Q: What surface does the binder cover? The target is a CcdB family protein from an unclassified Mesorhizobium.

Target sequence: MARFDVYQGDGPNLLLLDIQHDTFDYLDTRLVVPLMPVKGSPPAVQRLYPVFEIGGRRMLMATPLMSAVSARQLKKPISSLSGHRDEIISAIDFLQQGH

Starting binder, an 83-residue minibinder: SPELEREILEAHREVHRLLKEQGSPAAWMGMVRFHQKLIEGGVDLEEVKREILAGFPEGSEEYRVLDRLQSRLIALDRRAAAS

A: It covers a largely nonpolar patch with two helices. Helix 1 lies across the target's V45, L48, Y49, P64, F94 and L95, and helix 2 across its N13, L14, P34, M36, L60 and L65. All structures and outcomes here are computed, not measured. Each step makes replacements in the binder and is compared with the reference, the best design so far.

Q: What happens with L9P and I39T?

A: The modelled interface deteriorates sharply, and no reliable pose emerges. L9 in helix 1 rests on the target's L48 and F94, and I39 in helix 2 on its M36, V38 and L60. Proline may disrupt the helix, while threonine brings a hydroxyl to a greasy site.

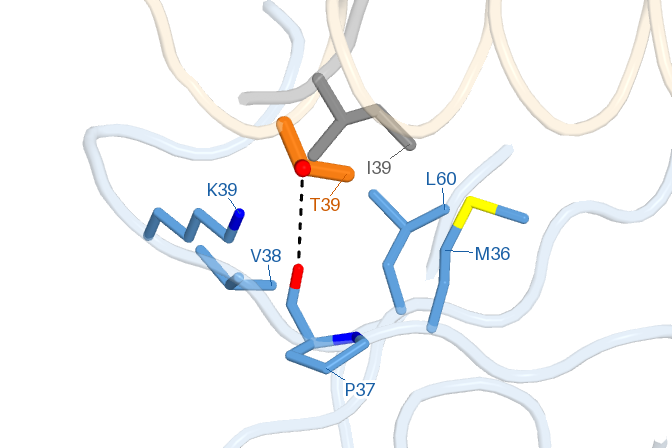
I39T beside the target's M36, V38 and L60, with the old side chain gray, the new one orange and target residues blue. Throughout, dashed lines are the polar contacts of just the one model drawn; the discussion ignores those that don't recur across predictions.

Q: And H12M with R13F?

A: They are predicted to weaken binding greatly, leaving the pose uncertain. H12 touches the target's L48, Y49 and P64 and hydrogen-bonds to Y49, while R13 bonds to the backbone of its F94 and L95. Neither new side chain can reproduce those bonds.

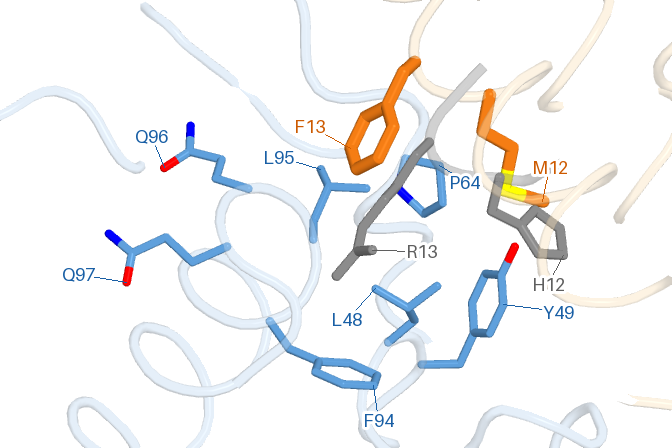
H12M and R13F, laid onto the reference pose, near the target's Y49, P64, F94 and L95.

Q: What about I8E and V15S, both in helix 1?

A: The modelled interface deteriorates badly, with no dependable placement. I8 lies against the target's V45, and V15 grazes its P64 and L65. Putting a charge and a hydroxyl against these nonpolar groups plausibly costs hydrophobic contact.

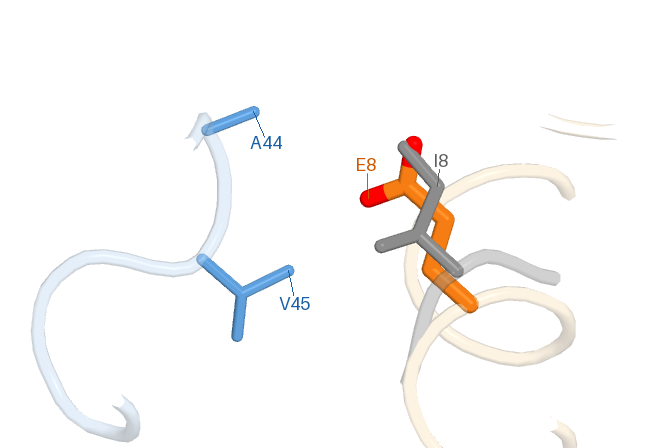
I8E beside the target's A44 and V45.

Q: How do E5D and H35V fare?

A: Binding is predicted to weaken greatly, and the pose is unresolved. E5 only brushes the target's V45, but H35 sits against its M36 and L65. Valine may be too short to fill that space, though both replacements also suit a helix poorly.

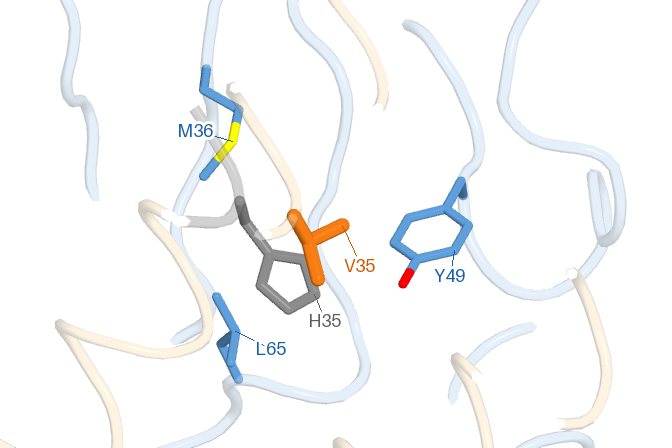
H35V, laid onto the reference pose, with the target's M36, Y49 and L65.

Q: Next, I8V with V32P?

A: The modelled interface deteriorates severely, and the binder has no convincing position. Valine shortens the side chain that meets the target's V45. V32 rests on the target's L14, and proline there removes a backbone hydrogen bond within helix 2, probably the greater disturbance.

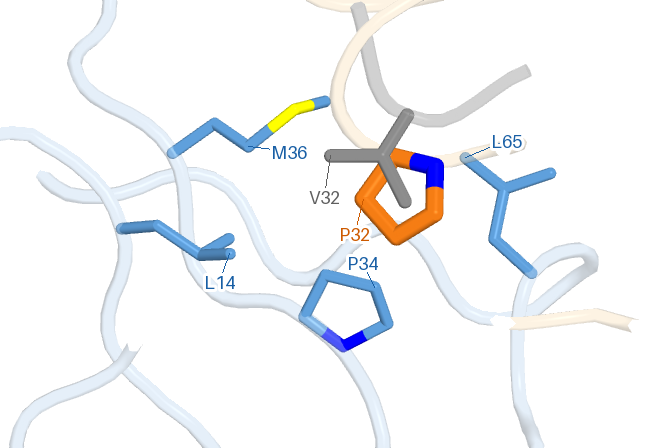
V32P among the target's L14, P34, M36 and L65.

Q: What do L9I and R13Y do?

A: They are predicted to weaken binding substantially. I9 touches the target's V45 instead of L48 and F94. Y13 still leans on the target's L95 but loses arginine's bonds to the backbone of F94 and L95, which may be the main cost. A new salt bridge from the binder's R33 to the target's D10 evidently fails to compensate.

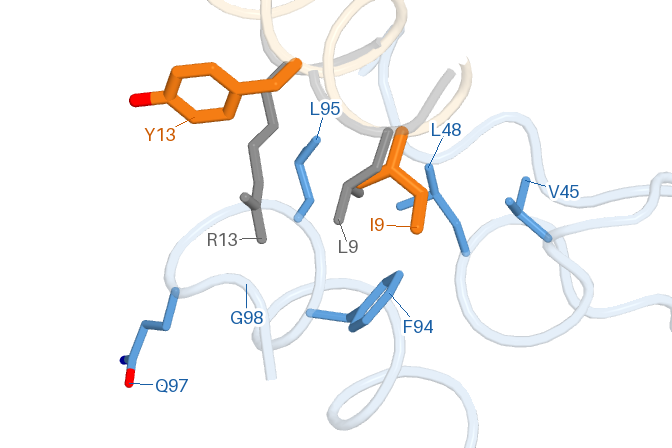
R13Y and L9I with the target's V45, L48, F94 and L95.

Q: And R13P together with M29W?

A: The modelled interface deteriorates sharply, without a trustworthy pose. Proline cannot supply R13's hydrogen bonds and may kink helix 1. M29 touches the target's L14, where tryptophan could be too bulky. Either might be responsible.

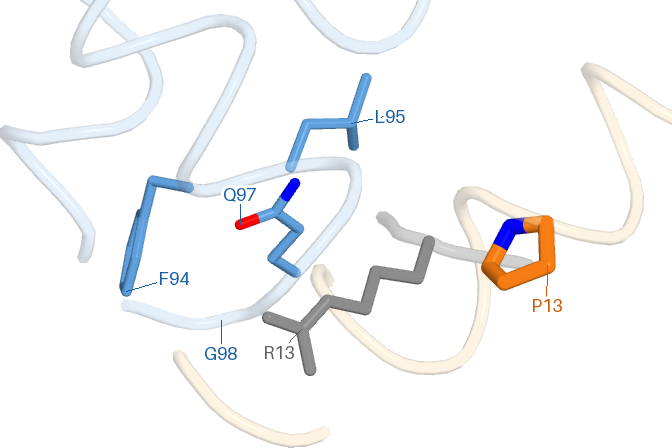
R13P, laid onto the reference pose, near the target's F94, L95 and G98.

Q: What comes of H35F and E51R?

A: Predicted binding weakens greatly. F35 keeps histidine's contacts with the target's M36 and L65 and adds Y49 and A62, while position 51 in helix 3 has no stable target contact before or after. The binder's R13 does lose its bond to the target's F94 backbone, but the contacts hardly explain so large a decline.

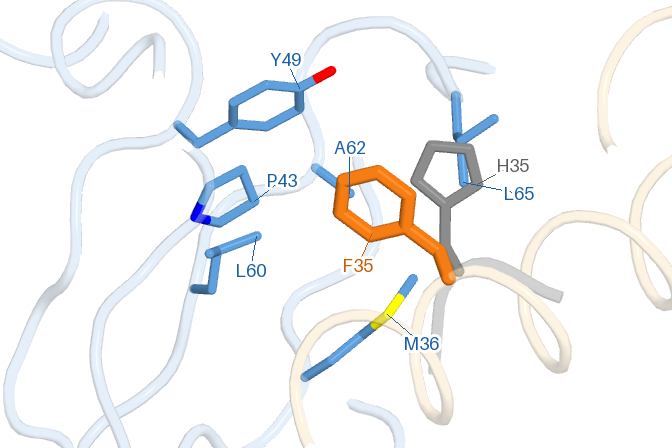
H35F among the target's M36, Y49, A62 and L65.

Q: How about H12F and Q36K?

A: The modelled interface deteriorates heavily, and no pose is reliable. Phenylalanine is larger than H12 and cannot hydrogen-bond to the target's Y49. The binder's Q36 bonds to the target's N13 backbone and lies on its M36, and a longer, charged lysine may fit that arrangement poorly.

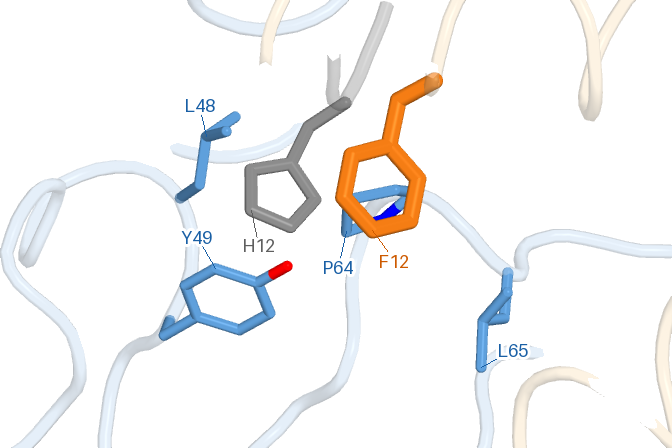
H12F, laid onto the reference pose, beside the target's L48, Y49 and P64.

Q: What if E5D is paired with Q36E?

A: That is predicted to weaken binding greatly. D5 only skims the target's A44 and V45. E36 stays on the target's M36 but loses the bond to its N13 backbone, as glutamate lacks glutamine's amide donor. This pair cannot show whether that loss or aspartate's poorer fit in a helix matters more.

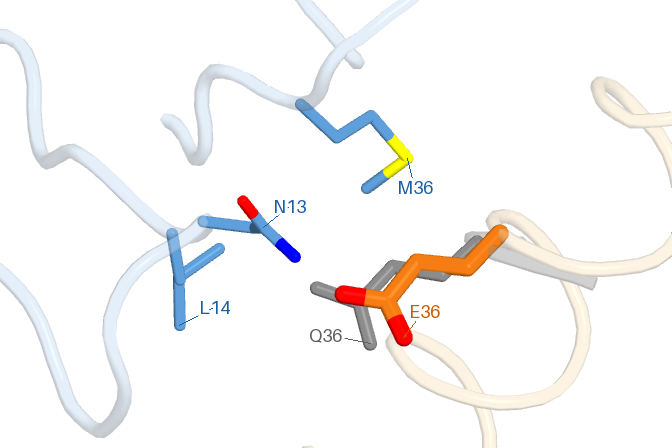
Q36E with the target's N13, L14 and M36.

Q: And H35Y with I39V?

A: The modelled interface improves, and this design becomes the reference. Y35 keeps the target's M36 and L65 and also reaches its Y49. V39 remains on the target's M36 and L60, trading V38 for P43. A larger ring beside a smaller nonpolar neighbour may fit this patch better. Phenylalanine reaches Y49 too, so the hydroxyl could matter, but the partner replacements differ.

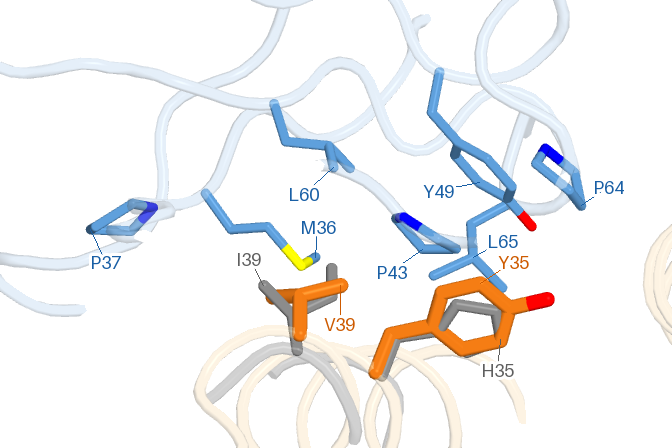
I39V and H35Y with the target's M36, P43, Y49, L60 and L65.

Q: What do H12A and Q70M do to that reference?

A: They are predicted to strengthen binding, so both are carried forward with Y35 and V39. A12 touches only the target's P64, giving up L48 and the bond to Y49. However, the binder's E5 now settles on the target's V45, and L9 on its L48, suggesting that alanine lets helix 1 sit closer. Position 70 in helix 4 has no lasting target contact either way, though an indirect contribution remains possible.

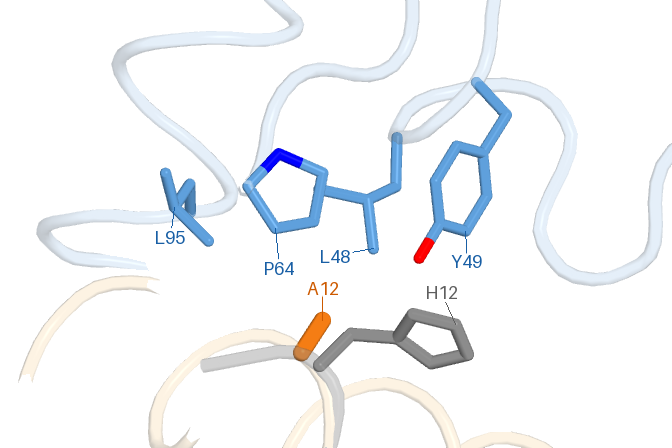
H12A beside the target's L48, Y49 and P64.

Q: What about I8R and A12M?

A: The modelled interface deteriorates sharply, leaving no credible pose. Arginine puts a charge where I8 meets the target's V45, and methionine adds bulk where A12 meets its P64. Either could push helix 1 away.

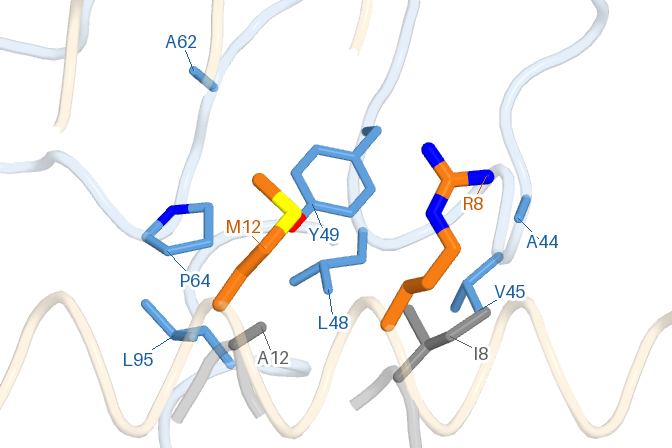
A12M and I8R, laid onto the reference pose, near the target's V45, L48 and P64.

Q: How do L9I and Q36E behave together?

A: The modelled interface is essentially unchanged, and the reference stays. I9 keeps the target's F94 and exchanges L48 for V45. E36 keeps the target's M36 but loses the N13 backbone bond, so that bond seems dispensable here. This points toward R13Y and E5D in the earlier pairings, although the reference has since changed.

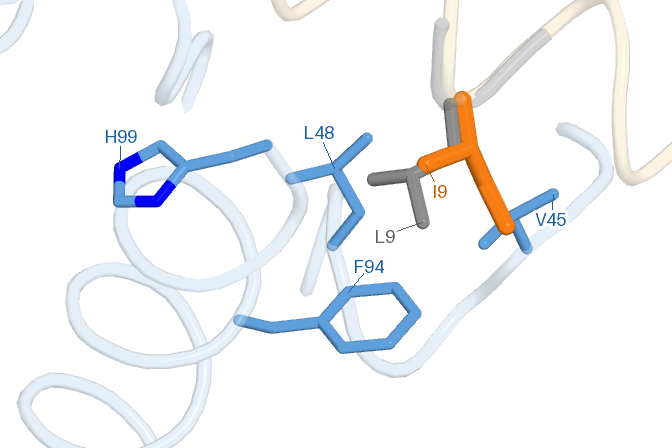
L9I among the target's V45, L48 and F94.

Q: And H16N with E61R?

A: Predicted binding stays about level, so neither is kept. H16 in helix 1 lies on the target's P64, M66 and L95. Asparagine still touches P64 and L95 and hydrogen-bonds to the backbone of P64 and M66, perhaps offsetting the lost ring. Position 61 in helix 4 makes no consistent target contact with either side chain.

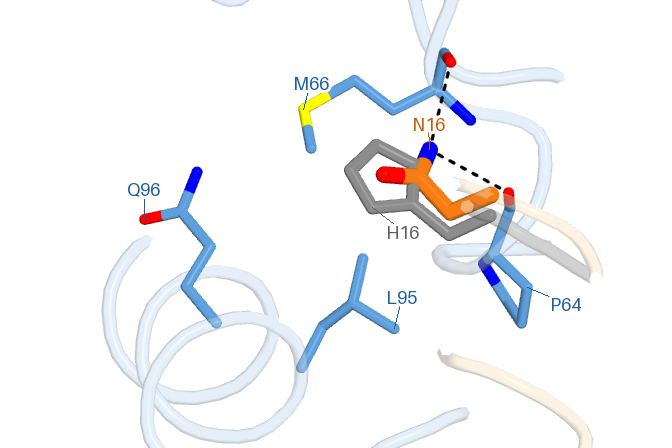
H16N with the target's P64, M66 and L95.

Q: What happens with V15Q and H16Y?

A: The modelled interface holds roughly steady, and the reference stands. Q15 touches the target's P64 as valine does, while Y16 keeps M66 and L95 but leaves P64. The binder's M31 gains the target's L65, Y35 gains its A62, and L9 loses its L48. These shifts appear to cancel.

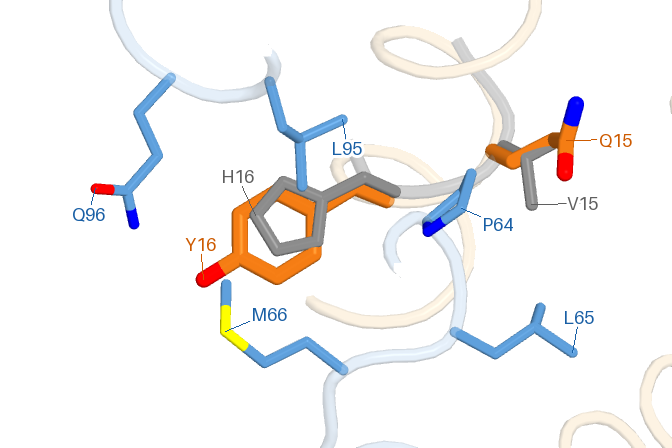
H16Y and V15Q beside the target's P64, L65, M66 and L95.

Q: How about A12I and Q36K?

A: They are predicted to weaken binding greatly, with the pose in doubt. Branched isoleucine may crowd the target's P64, where alanine fits. Lysine again displaces the glutamine that bonds to the target's N13 backbone. Both pairings with K36 also enlarge position 12, so its own effect is unknown.

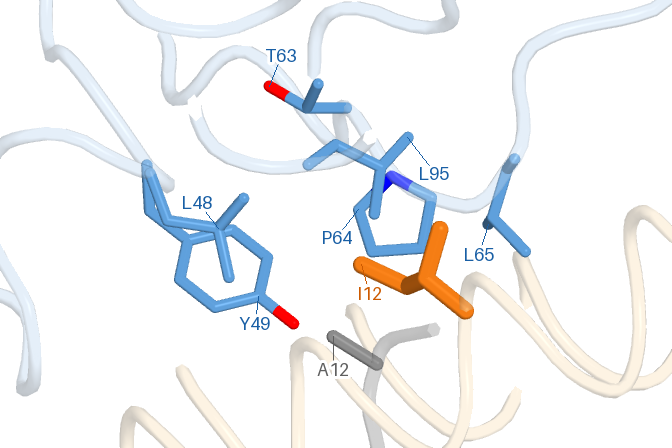
A12I, laid onto the reference pose, near the target's L48, Y49 and P64.

Q: And E5R with Q36S?

A: The modelled interface deteriorates severely, and no firm pose remains. Arginine reverses the charge of a residue resting on the target's V45. Serine is probably too short to cover the target's M36, which both glutamine and glutamate do, so this may cost more than the N13 bond alone.

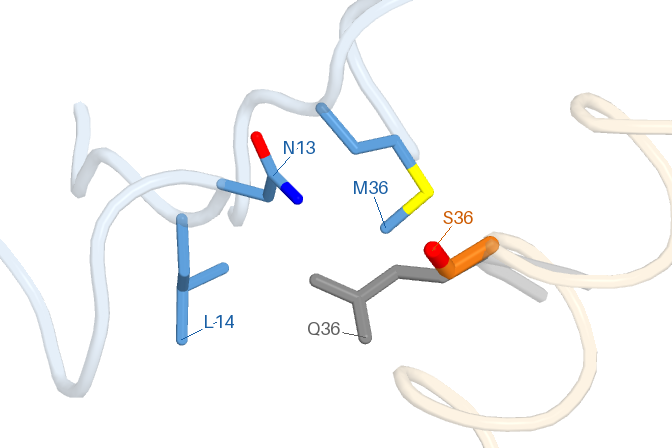
Q36S, laid onto the reference pose, with the target's N13, L14 and M36.

Q: What do H16Y and V32Y do?

A: Binding is predicted to weaken substantially. Y16 again keeps the target's M66 and L95 without P64. Y32 keeps the target's L14 but swaps L65 for M36. The binder's W28 picks up contact with L65, and Q36 loses its N13 bond. Since H16Y is tolerated alongside V15Q, the likelier cause is the bulky Y32 unsettling helix 2.

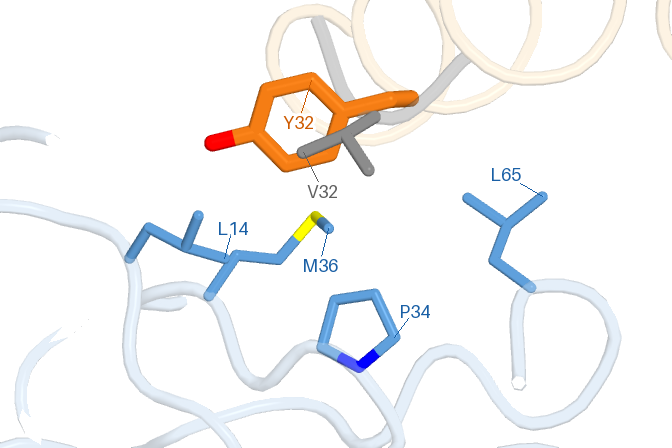
V32Y among the target's L14, P34, M36 and L65.

Q: Which design is best overall?

A: It is the one carrying H12A, H35Y, I39V and Q70M. Its modelled interface is confident and improves greatly on the start, and in this complex Y35 also hydrogen-bonds to the target's Y49.

Final binder: SPELEREILEAAREVHRLLKEQGSPAAWMGMVRFYQKLVEGGVDLEEVKREILAGFPEGSEEYRVLDRLMSRLIALDRRAAAS

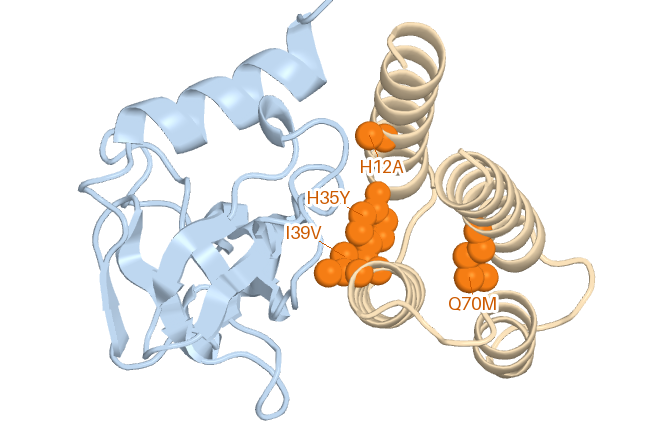
The whole final complex, with the target pale blue, the binder pale orange and the side chains that differ from the start as orange spheres.

Q: So what does this target want from a binder?

A: On helix 1, the predictions favor nonpolar side chains at 8 and 9 against the target's V45, L48 and F94, a small alanine at 12 against its P64, and arginine at 13 bonding to its F94 and L95 backbone. Glutamate is preferred at 5, while 15 and 16 appear more flexible.

On helix 2, they favor a compact valine at 32 on the target's L14 and L65, tyrosine at 35 among its M36, Y49 and L65, and valine at 39 by its L60. Glutamine or glutamate suits position 36, covering the target's M36. The binder's W28, never varied, rests on the target's P34 and S67 and bonds to its L65 backbone.

The predictions disfavor proline in either helix, large hydrophobic side chains at 12, a bulky ring at 32, charge at 8 and loss of arginine at 13. Because every replacement comes in a pair, each of these preferences remains an inference.